Interviewer: The target is a nuclear transport factor 2 family protein from Bacteroidota.

Target sequence: MTKTEIAKAFSNGEFELTFQYLADNVLWTVVGENYFDCKKAVMNNCEQVSSYFKSVTTNFKMTNMIADNNLVAVCGTAEFIRDDKKANFVSACDVYEFNGNNKLQTITSYCIQEKNRISE

Starting nanobody, numbered sequentially along the chain: QVQLVESGGGLVQPRGSLRLSCAASGFTLSQYGMSWYRQAPGKEREMVSTILSTLSLTNYSDSVKGRFTISRDNAKNTVYLHMNSLKPEDTAVYYCNAWPSSDIPWGQGTQVTVSS

Computed backbone of the complex, before any changes:
Amino acid sequence: MTKTEIAKAFSNGEFELTFQYLADNVLWTVVGENYFDCKKAVMNNCEQVSSYFKSVTTNFKMTNMIADNNLVAVCGTAEFIRDDKKANFVSACDVYEFNGNNKLQTITSYCIQEKNRISE
Amino acid sequence: QVQLVESGGGLVQPRGSLRLSCAASGFTLSQYGMSWYRQAPGKEREMVSTILSTLSLTNYSDSVKGRFTISRDNAKNTVYLHMNSLKPEDTAVYYCNAWPSSDIPWGQGTQVTVSS
Repeated sequence: MTKTEIAKAFSNGEFELTFQYLADNVLWTVVGENYFDCKKAVMNNCEQVSSYFKSVTTNFKMTNMIADNNLVAVCGTAEFIRDDKKANFVSACDVYEFNGNNKLQTITSYCIQEKNRISE
Repeated sequence: QVQLVESGGGLVQPRGSLRLSCAASGFTLSQYGMSWYRQAPGKEREMVSTILSTLSLTNYSDSVKGRFTISRDNAKNTVYLHMNSLKPEDTAVYYCNAWPSSDIPWGQGTQVTVSS
């Protein structure tokens, strides 16, 4: 997979496609929230998020992608629907840095949760 | 040594309130999704509520939705279950546990008894 393909897959919650591209010492920071240090911690959070996505209807929409050298930024939104009601709406920008071995070295997520943004 | 210790249970009247606590030691609670479970006599343990590490996304069983609130305090390494409008059907031993891919043992739980 290319850098942009890996970044898109991770931002769309298709995490399993990306695991082979995680550096052993990868760091995933969700700014202002939490961080996950090392491949095991990142994969554990991916499983949590995947489990949540399976429990709701999830609509991902990518709005922009910018790539330059070893950096990829993916911007988009995620709408979550539970029991035919819209539960959450998240606007996000995920910034991916690849190392010299074409592995994900850092993931920085800027997430804004807009609980009442969801159309009725 | 990793462990989870539940507390805050007791005997309460119908429509009463309780706050349960789940204190974690030997591991960093913020790295895991945390869930509350309950087990009534003769029944299987069932999930009551879940809170994720990311964005504090929460999920509730239909039987407790609107009455119970899960929260976490990562600085205190603790998860809470705020229980309101309690019913006799809520009588059970309550447990917390971490997921996914954790080898964290179950605690002893805390008994909640709602008088009928």

Designer: Every structure and binding outcome here is a computational prediction, not a measurement.

Interviewer: The first round is L57V in the binder's CDR2, where leucine rests against the target's Y52 and N88. Does predicted binding drop?

Designer: Yes, it drops. The variant has no reliable pose, so its contacts are unknown. Valine may be too short to reach those residues. L57 stays.

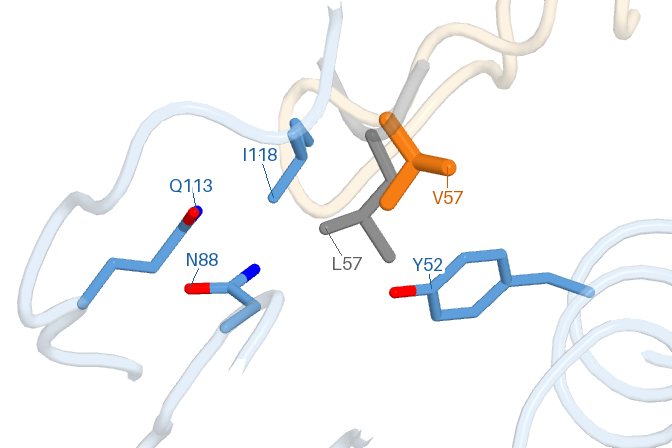
L57V near the target's Y52, N88 and Q113, with the old side chain gray, the new one orange and target residues blue. In every panel, a dashed line is a polar contact in that particular model; the discussion ignores those that don't recur across predictions.

Interviewer: Also in CDR2, N59 hydrogen-bonds to the target's R82. What's the predicted outcome of N59M?

Designer: An improvement. Methionine gives up that bond and lies against Y52 and S55 on the target's helix, which probably suits a flexible, nonpolar chain. N59M enters the parent sequence.

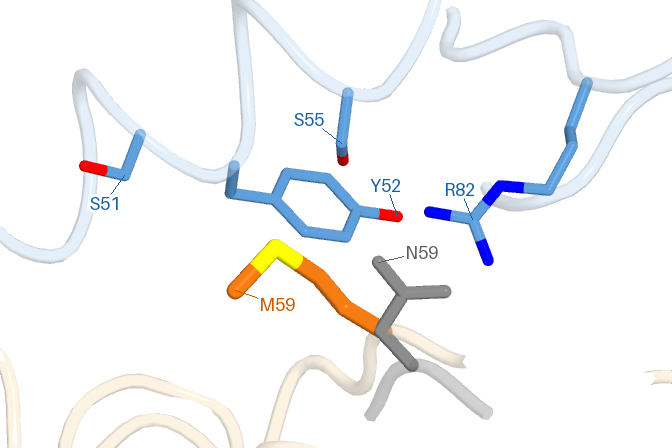
N59M with the target's S51, Y52, S55 and R82.

Interviewer: In CDR3, W99 leans on the target's Q48 and S51. What would you expect from W99H?

Designer: Weaker binding, likely. Histidine only grazes those residues, and the salt bridge from binder K65 to target D83 disappears. A small, polar ring seems to cover this part of the helix poorly. W99 stays.

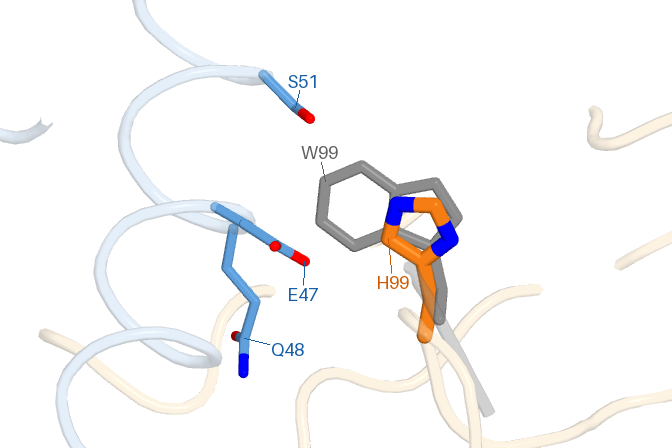
W99H with the target's E47, Q48 and S51.

Interviewer: Next come S30R in CDR1 and S53A in CDR2. The backbone of S30 bonds to the target's N34, while S53 touches target F36 and hydrogen-bonds to N45 and Q48. I claim the pair beats the parent sequence. Agree?

Designer: Agree, it's predicted to bind better. Arginine keeps the backbone bond, lies along N34 and bonds to the backbone of target E33. Alanine loses serine's side-chain bonds but retains the F36 contact and a backbone bond to Q48. Either edit could be responsible, and both are carried forward.

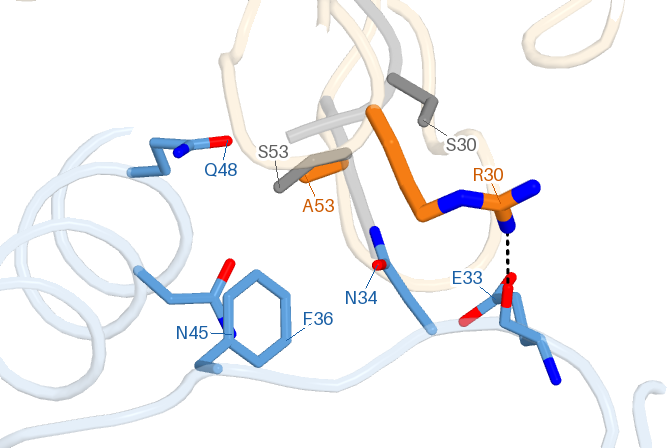
S30R and S53A with the target's E33, N34, F36, N45 and Q48.

Interviewer: P100 in CDR3 sits against the target's E47 and Q48. Judge P100V: does modelled binding fall?

Designer: Yes, sharply. Valine touches Q48 but loses E47. Proline's ring restricts the backbone, so it may also hold the loop in a useful shape. P100 stays.

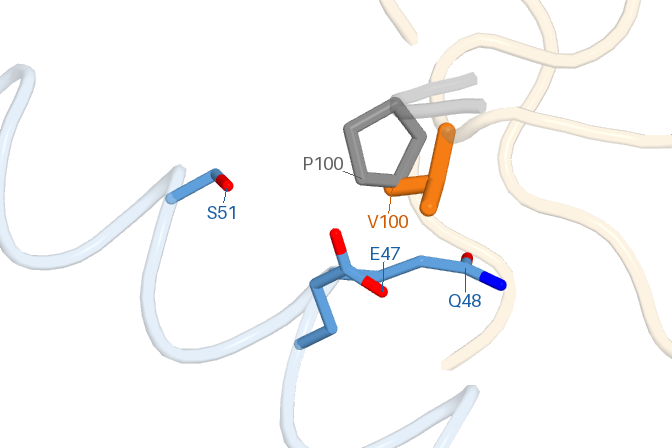
P100V with the target's E47, Q48 and S51.

Interviewer: The binder's G33, in CDR1, bonds through its backbone to target Q48. What's the computed outcome of G33E?

Designer: A reduction. Glutamate presses on Q48 without that bond, while binder W99 loses target S51 and P100 loses target E47. A side chain here apparently crowds the interface, so glycine remains.

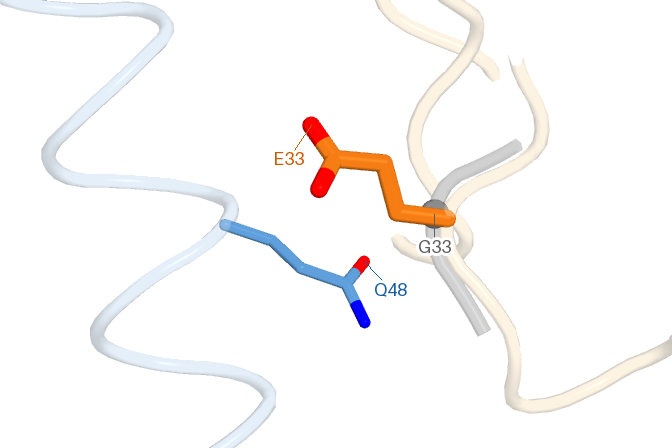
G33E with the target's Q48.

Interviewer: Binder L57 now touches the target's Y52. What would you expect from L57Y?

Designer: Expect weaker binding. Tyrosine keeps Y52 and also reaches target F80, so the contacts don't explain the loss. With valine also faring worse, leucine's size and shape may simply fit best, and it stays.

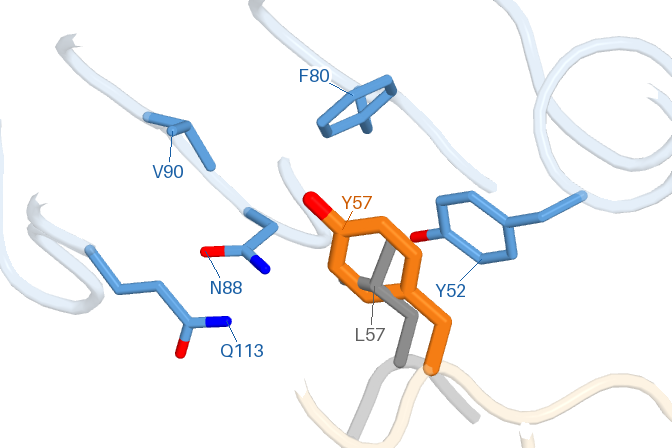
L57Y with the target's Y52, F80, N88, V90 and Q113.

Interviewer: G33Y replaces the glycine whose backbone bonds to target Q48. Suppose I call it the better binder. Agree?

Designer: Disagree; it's predicted to be far worse. Tyrosine meets Q48, but the backbone bond goes, along with the same CDR3 contacts that glutamate disrupts. That suggests a shortage of room regardless of charge. G33 stays.

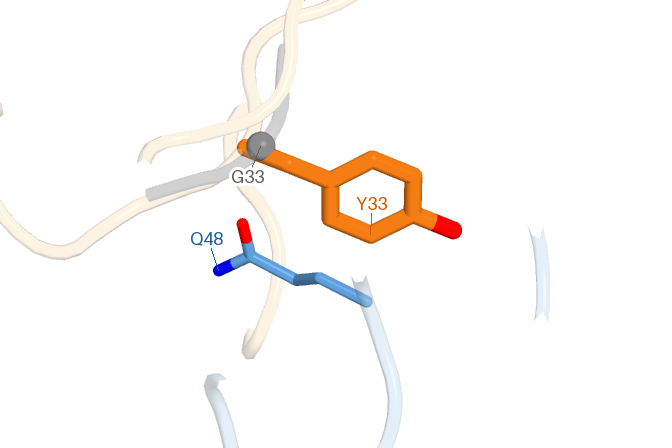
G33Y with the target's Q48.

Interviewer: Now W99F, again at the tryptophan lying on target Q48 and S51. Does predicted binding drop?

Designer: No, it climbs. Phenylalanine holds on to S51, though not Q48 in this model, so added contact doesn't account for the gain. Given the histidine result, I infer that a compact, nonpolar ring suits the site. W99F joins the parent sequence.

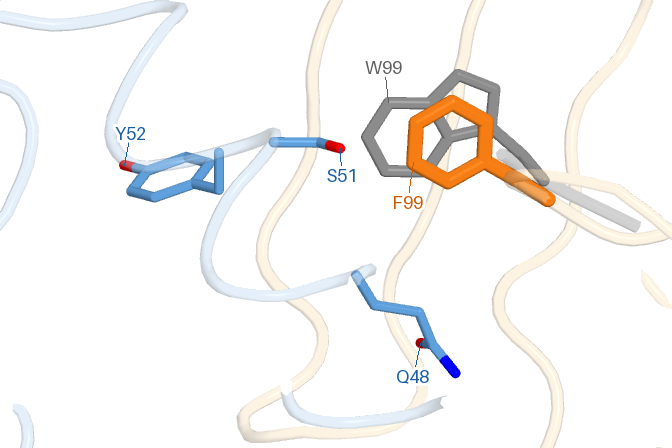
W99F with the target's Q48, S51 and Y52.

Interviewer: In CDR2, L52 nestles against the target's Q48, V49 and Y52. What's the modelled outcome of L52F?

Designer: A large reduction. Phenylalanine keeps Q48 and Y52 but misses V49, and binder M59 loses its contact with target Y52. The flat ring probably can't settle where branched leucine does. L52 stays.

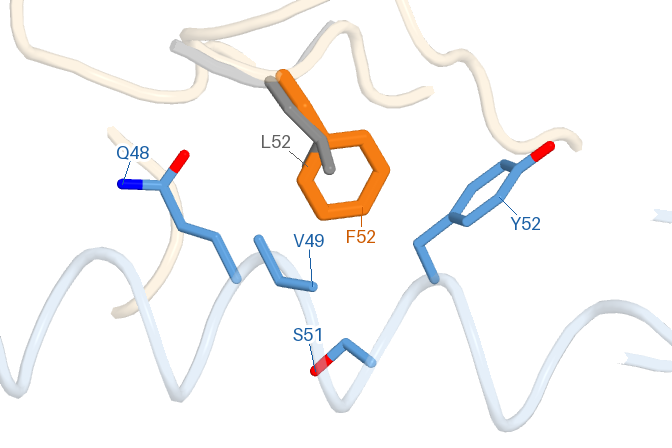
L52F with the target's Q48, V49, S51 and Y52.

Interviewer: Take L52K with L55N, both in CDR2. L52 has those same helix contacts. L55 touches target E33, V90 and C111 and makes a backbone bond to E33. What would you expect?

Designer: Much weaker binding, likely, and no pose reliable enough to give contacts. Putting charged or polar groups against largely nonpolar surfaces could be costly, but the two edits' effects can't be separated. Both leucines stay.

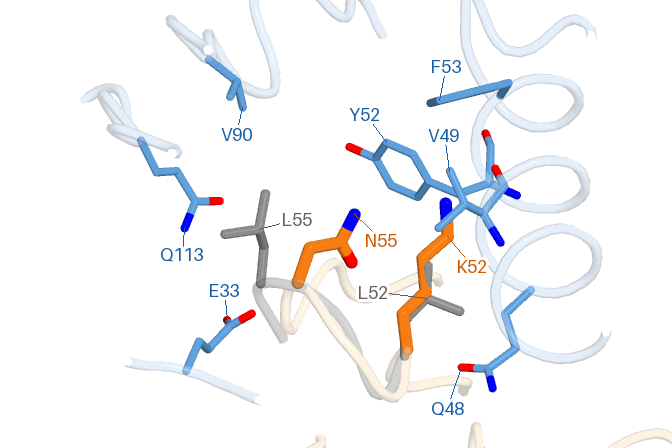
L52K and L55N laid onto the earlier design's pose, with the target's E33, Q48, V49, Y52, F53 and V90.

Interviewer: Another pair is Q31Y in CDR1 and T54F in CDR2. Q31 touches target F36 and hydrogen-bonds with Q48 and the backbone of Y35. T54 bonds to target N45. My claim is that this pair improves binding. Agree?

Designer: Disagree; the prediction is worse. Tyrosine lies on the target's Y35, F36 and D37, bonding to D37 and still to Q48. Phenylalanine reaches target W28, V30 and V49. The Y35 and N45 bonds are lost, which might outweigh the added surface, but neither edit can be singled out. Neither is kept.

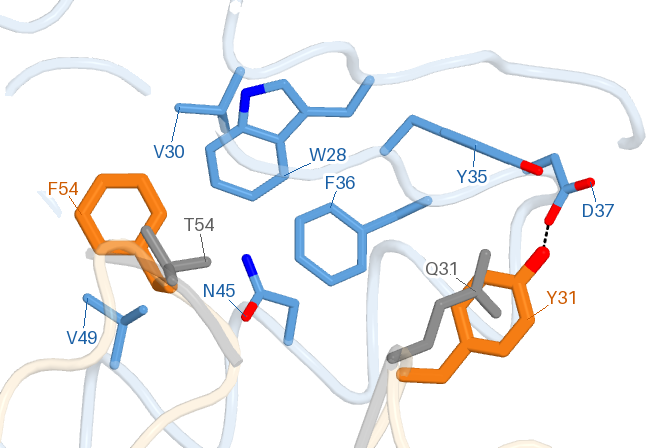
Q31Y and T54F with the target's W28, V30, Y35, F36, D37, N45 and V49.

Interviewer: The binder's Y32, in CDR1, only brushes target Q48. Judge Y32L: does computed binding drop?

Designer: No, it rises. Leucine makes just as little contact, but neighboring Q31 gains a hydrogen bond to target N34. The benefit may be indirect, through how CDR1 sits. Y32L goes into the parent sequence.

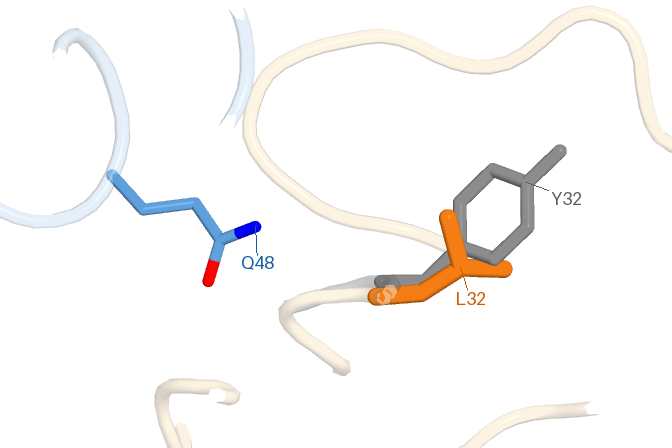
Y32L with the target's Q48.

Interviewer: What's the predicted outcome of T54I alone, at the threonine bonded to target N45?

Designer: No meaningful shift. Isoleucine trades that bond for contact with the target's V30, F36 and V49. The polar and nonpolar options seem about equally useful, and T54 remains.

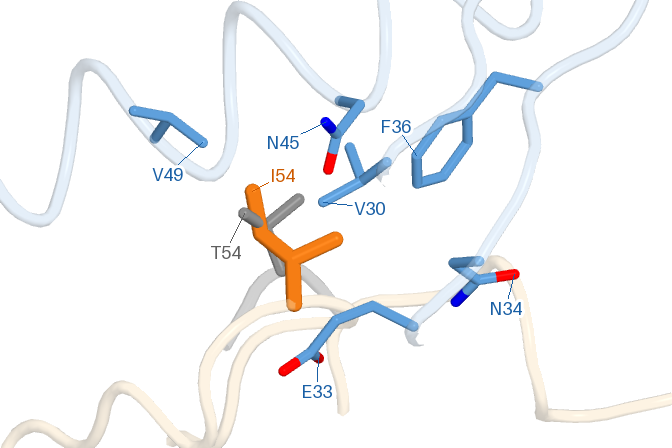
T54I with the target's V30, E33, N34, F36, N45 and V49.

Interviewer: Binder P100 now rests on target E47. What would you expect from P100S?

Designer: Expect far weaker binding. Serine leaves E47 and hardly reaches Q48. Binder Q31 also loses its bond to target N34, and A53 its bond to Q48. As with valine, losing the rigid ring may unsettle the fit. Proline stays.

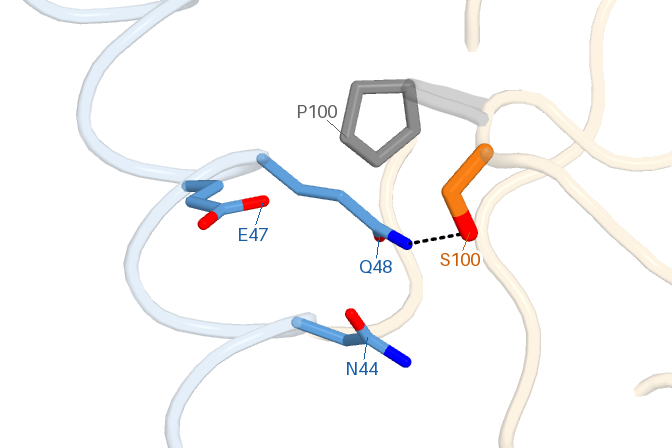
P100S with the target's N44, E47 and Q48.

Interviewer: L52F returns, now in the parent sequence carrying L32, with L52 still against target Q48, V49 and Y52. I claim it binds better here. Agree?

Designer: Disagree; it's modelled as worse. V49 is missed again, binder M59 loses target S51 and Y52, and F99 loses Q48. The ring seems to disturb its neighbors in both backgrounds. L52 stays.

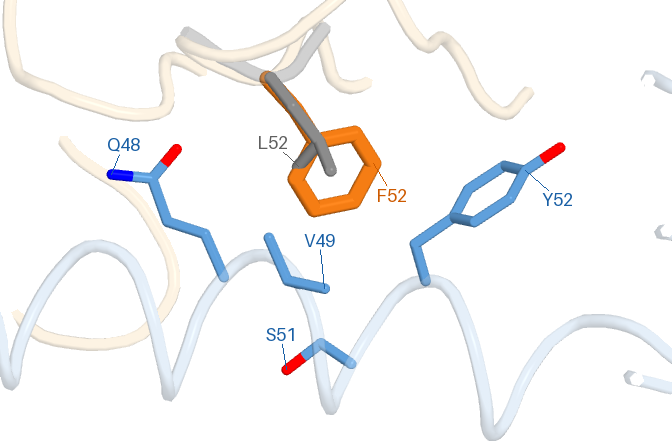
L52F with the target's Q48, V49, S51 and Y52.

Interviewer: Judge G33S, where glycine's backbone bonds to target Q48. Does predicted binding drop?

Designer: Yes, it drops. Serine makes its own hydrogen bond to Q48, but the backbone bonds from binder positions 33 and 53 vanish, and Q31 loses target N34 and F36. Even a small side chain appears to be too much, so G33 stays.

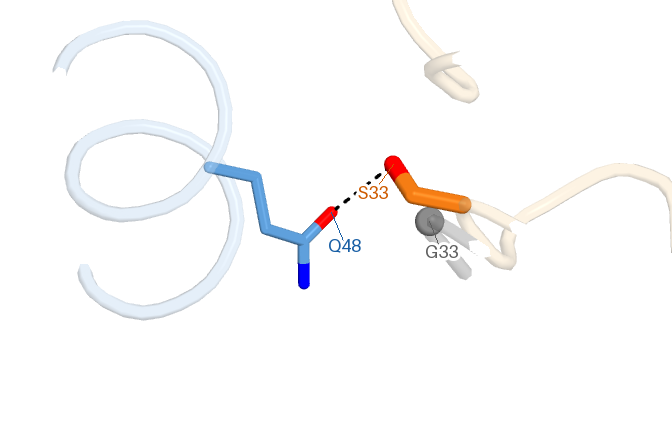
G33S with the target's Q48.

Interviewer: Binder R30 lies along target N34 and bonds to it through the backbone. What's the computed outcome of R30K?

Designer: Essentially no change. Lysine makes both contacts, which suggests either long, positively charged chain will do. R30 remains.

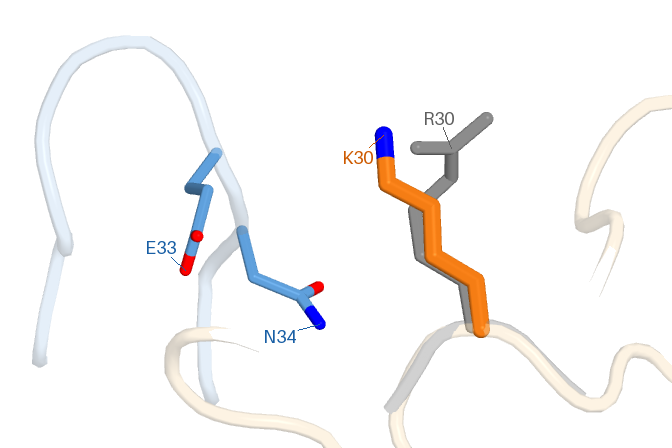
R30K with the target's E33 and N34.

Interviewer: Which design comes out best overall?

Designer: The one carrying S30R, Y32L, S53A, N59M and W99F. It's predicted to bind far better than the start, with a confidently modelled interface.

Final sequence: QVQLVESGGGLVQPRGSLRLSCAASGFTLRQLGMSWYRQAPGKEREMVSTILATLSLTMYSDSVKGRFTISRDNAKNTVYLHMNSLKPEDTAVYYCNAFPSSDIPWGQGTQVTVSS

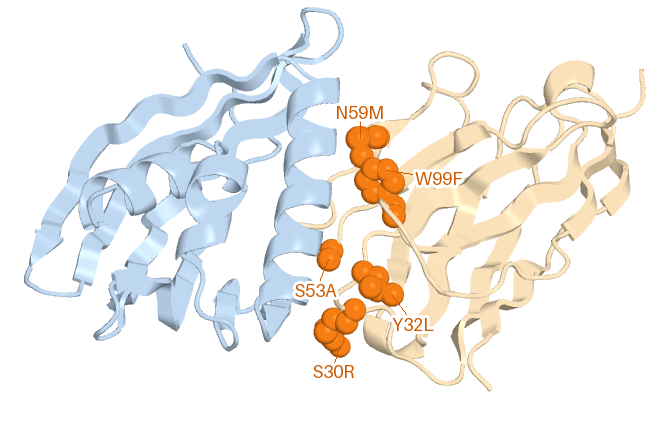
The final complex, with the target pale blue, the binder pale orange and side chains that differ from the start as orange spheres.

Interviewer: So what does this target want from a binder?

Designer: The predictions favor a close, mostly nonpolar fit along the target's helix from E47 to S55. On the binder, that means leucine at 52 and 57, methionine at 59, phenylalanine at 99 and proline at 100. Target Q48 takes backbone bonds from binder G33 and A53, and position 33 does best with no side chain.

On the target's strands, binder R30 and Q31 engage N34, and L55 covers V90, C111 and Q113, though the edits don't establish each one's separate worth. Position 30 accepts arginine or lysine, 54 accepts threonine or isoleucine, and 32 prefers leucine to tyrosine.

The predictions argue against replacing G33 or P100, against phenylalanine at 52, valine or tyrosine at 57 and histidine at 99, and against making 52 and 55 polar together. Reaching more target residues is not enough: several bulkier variants do so and still have weaker predicted binding.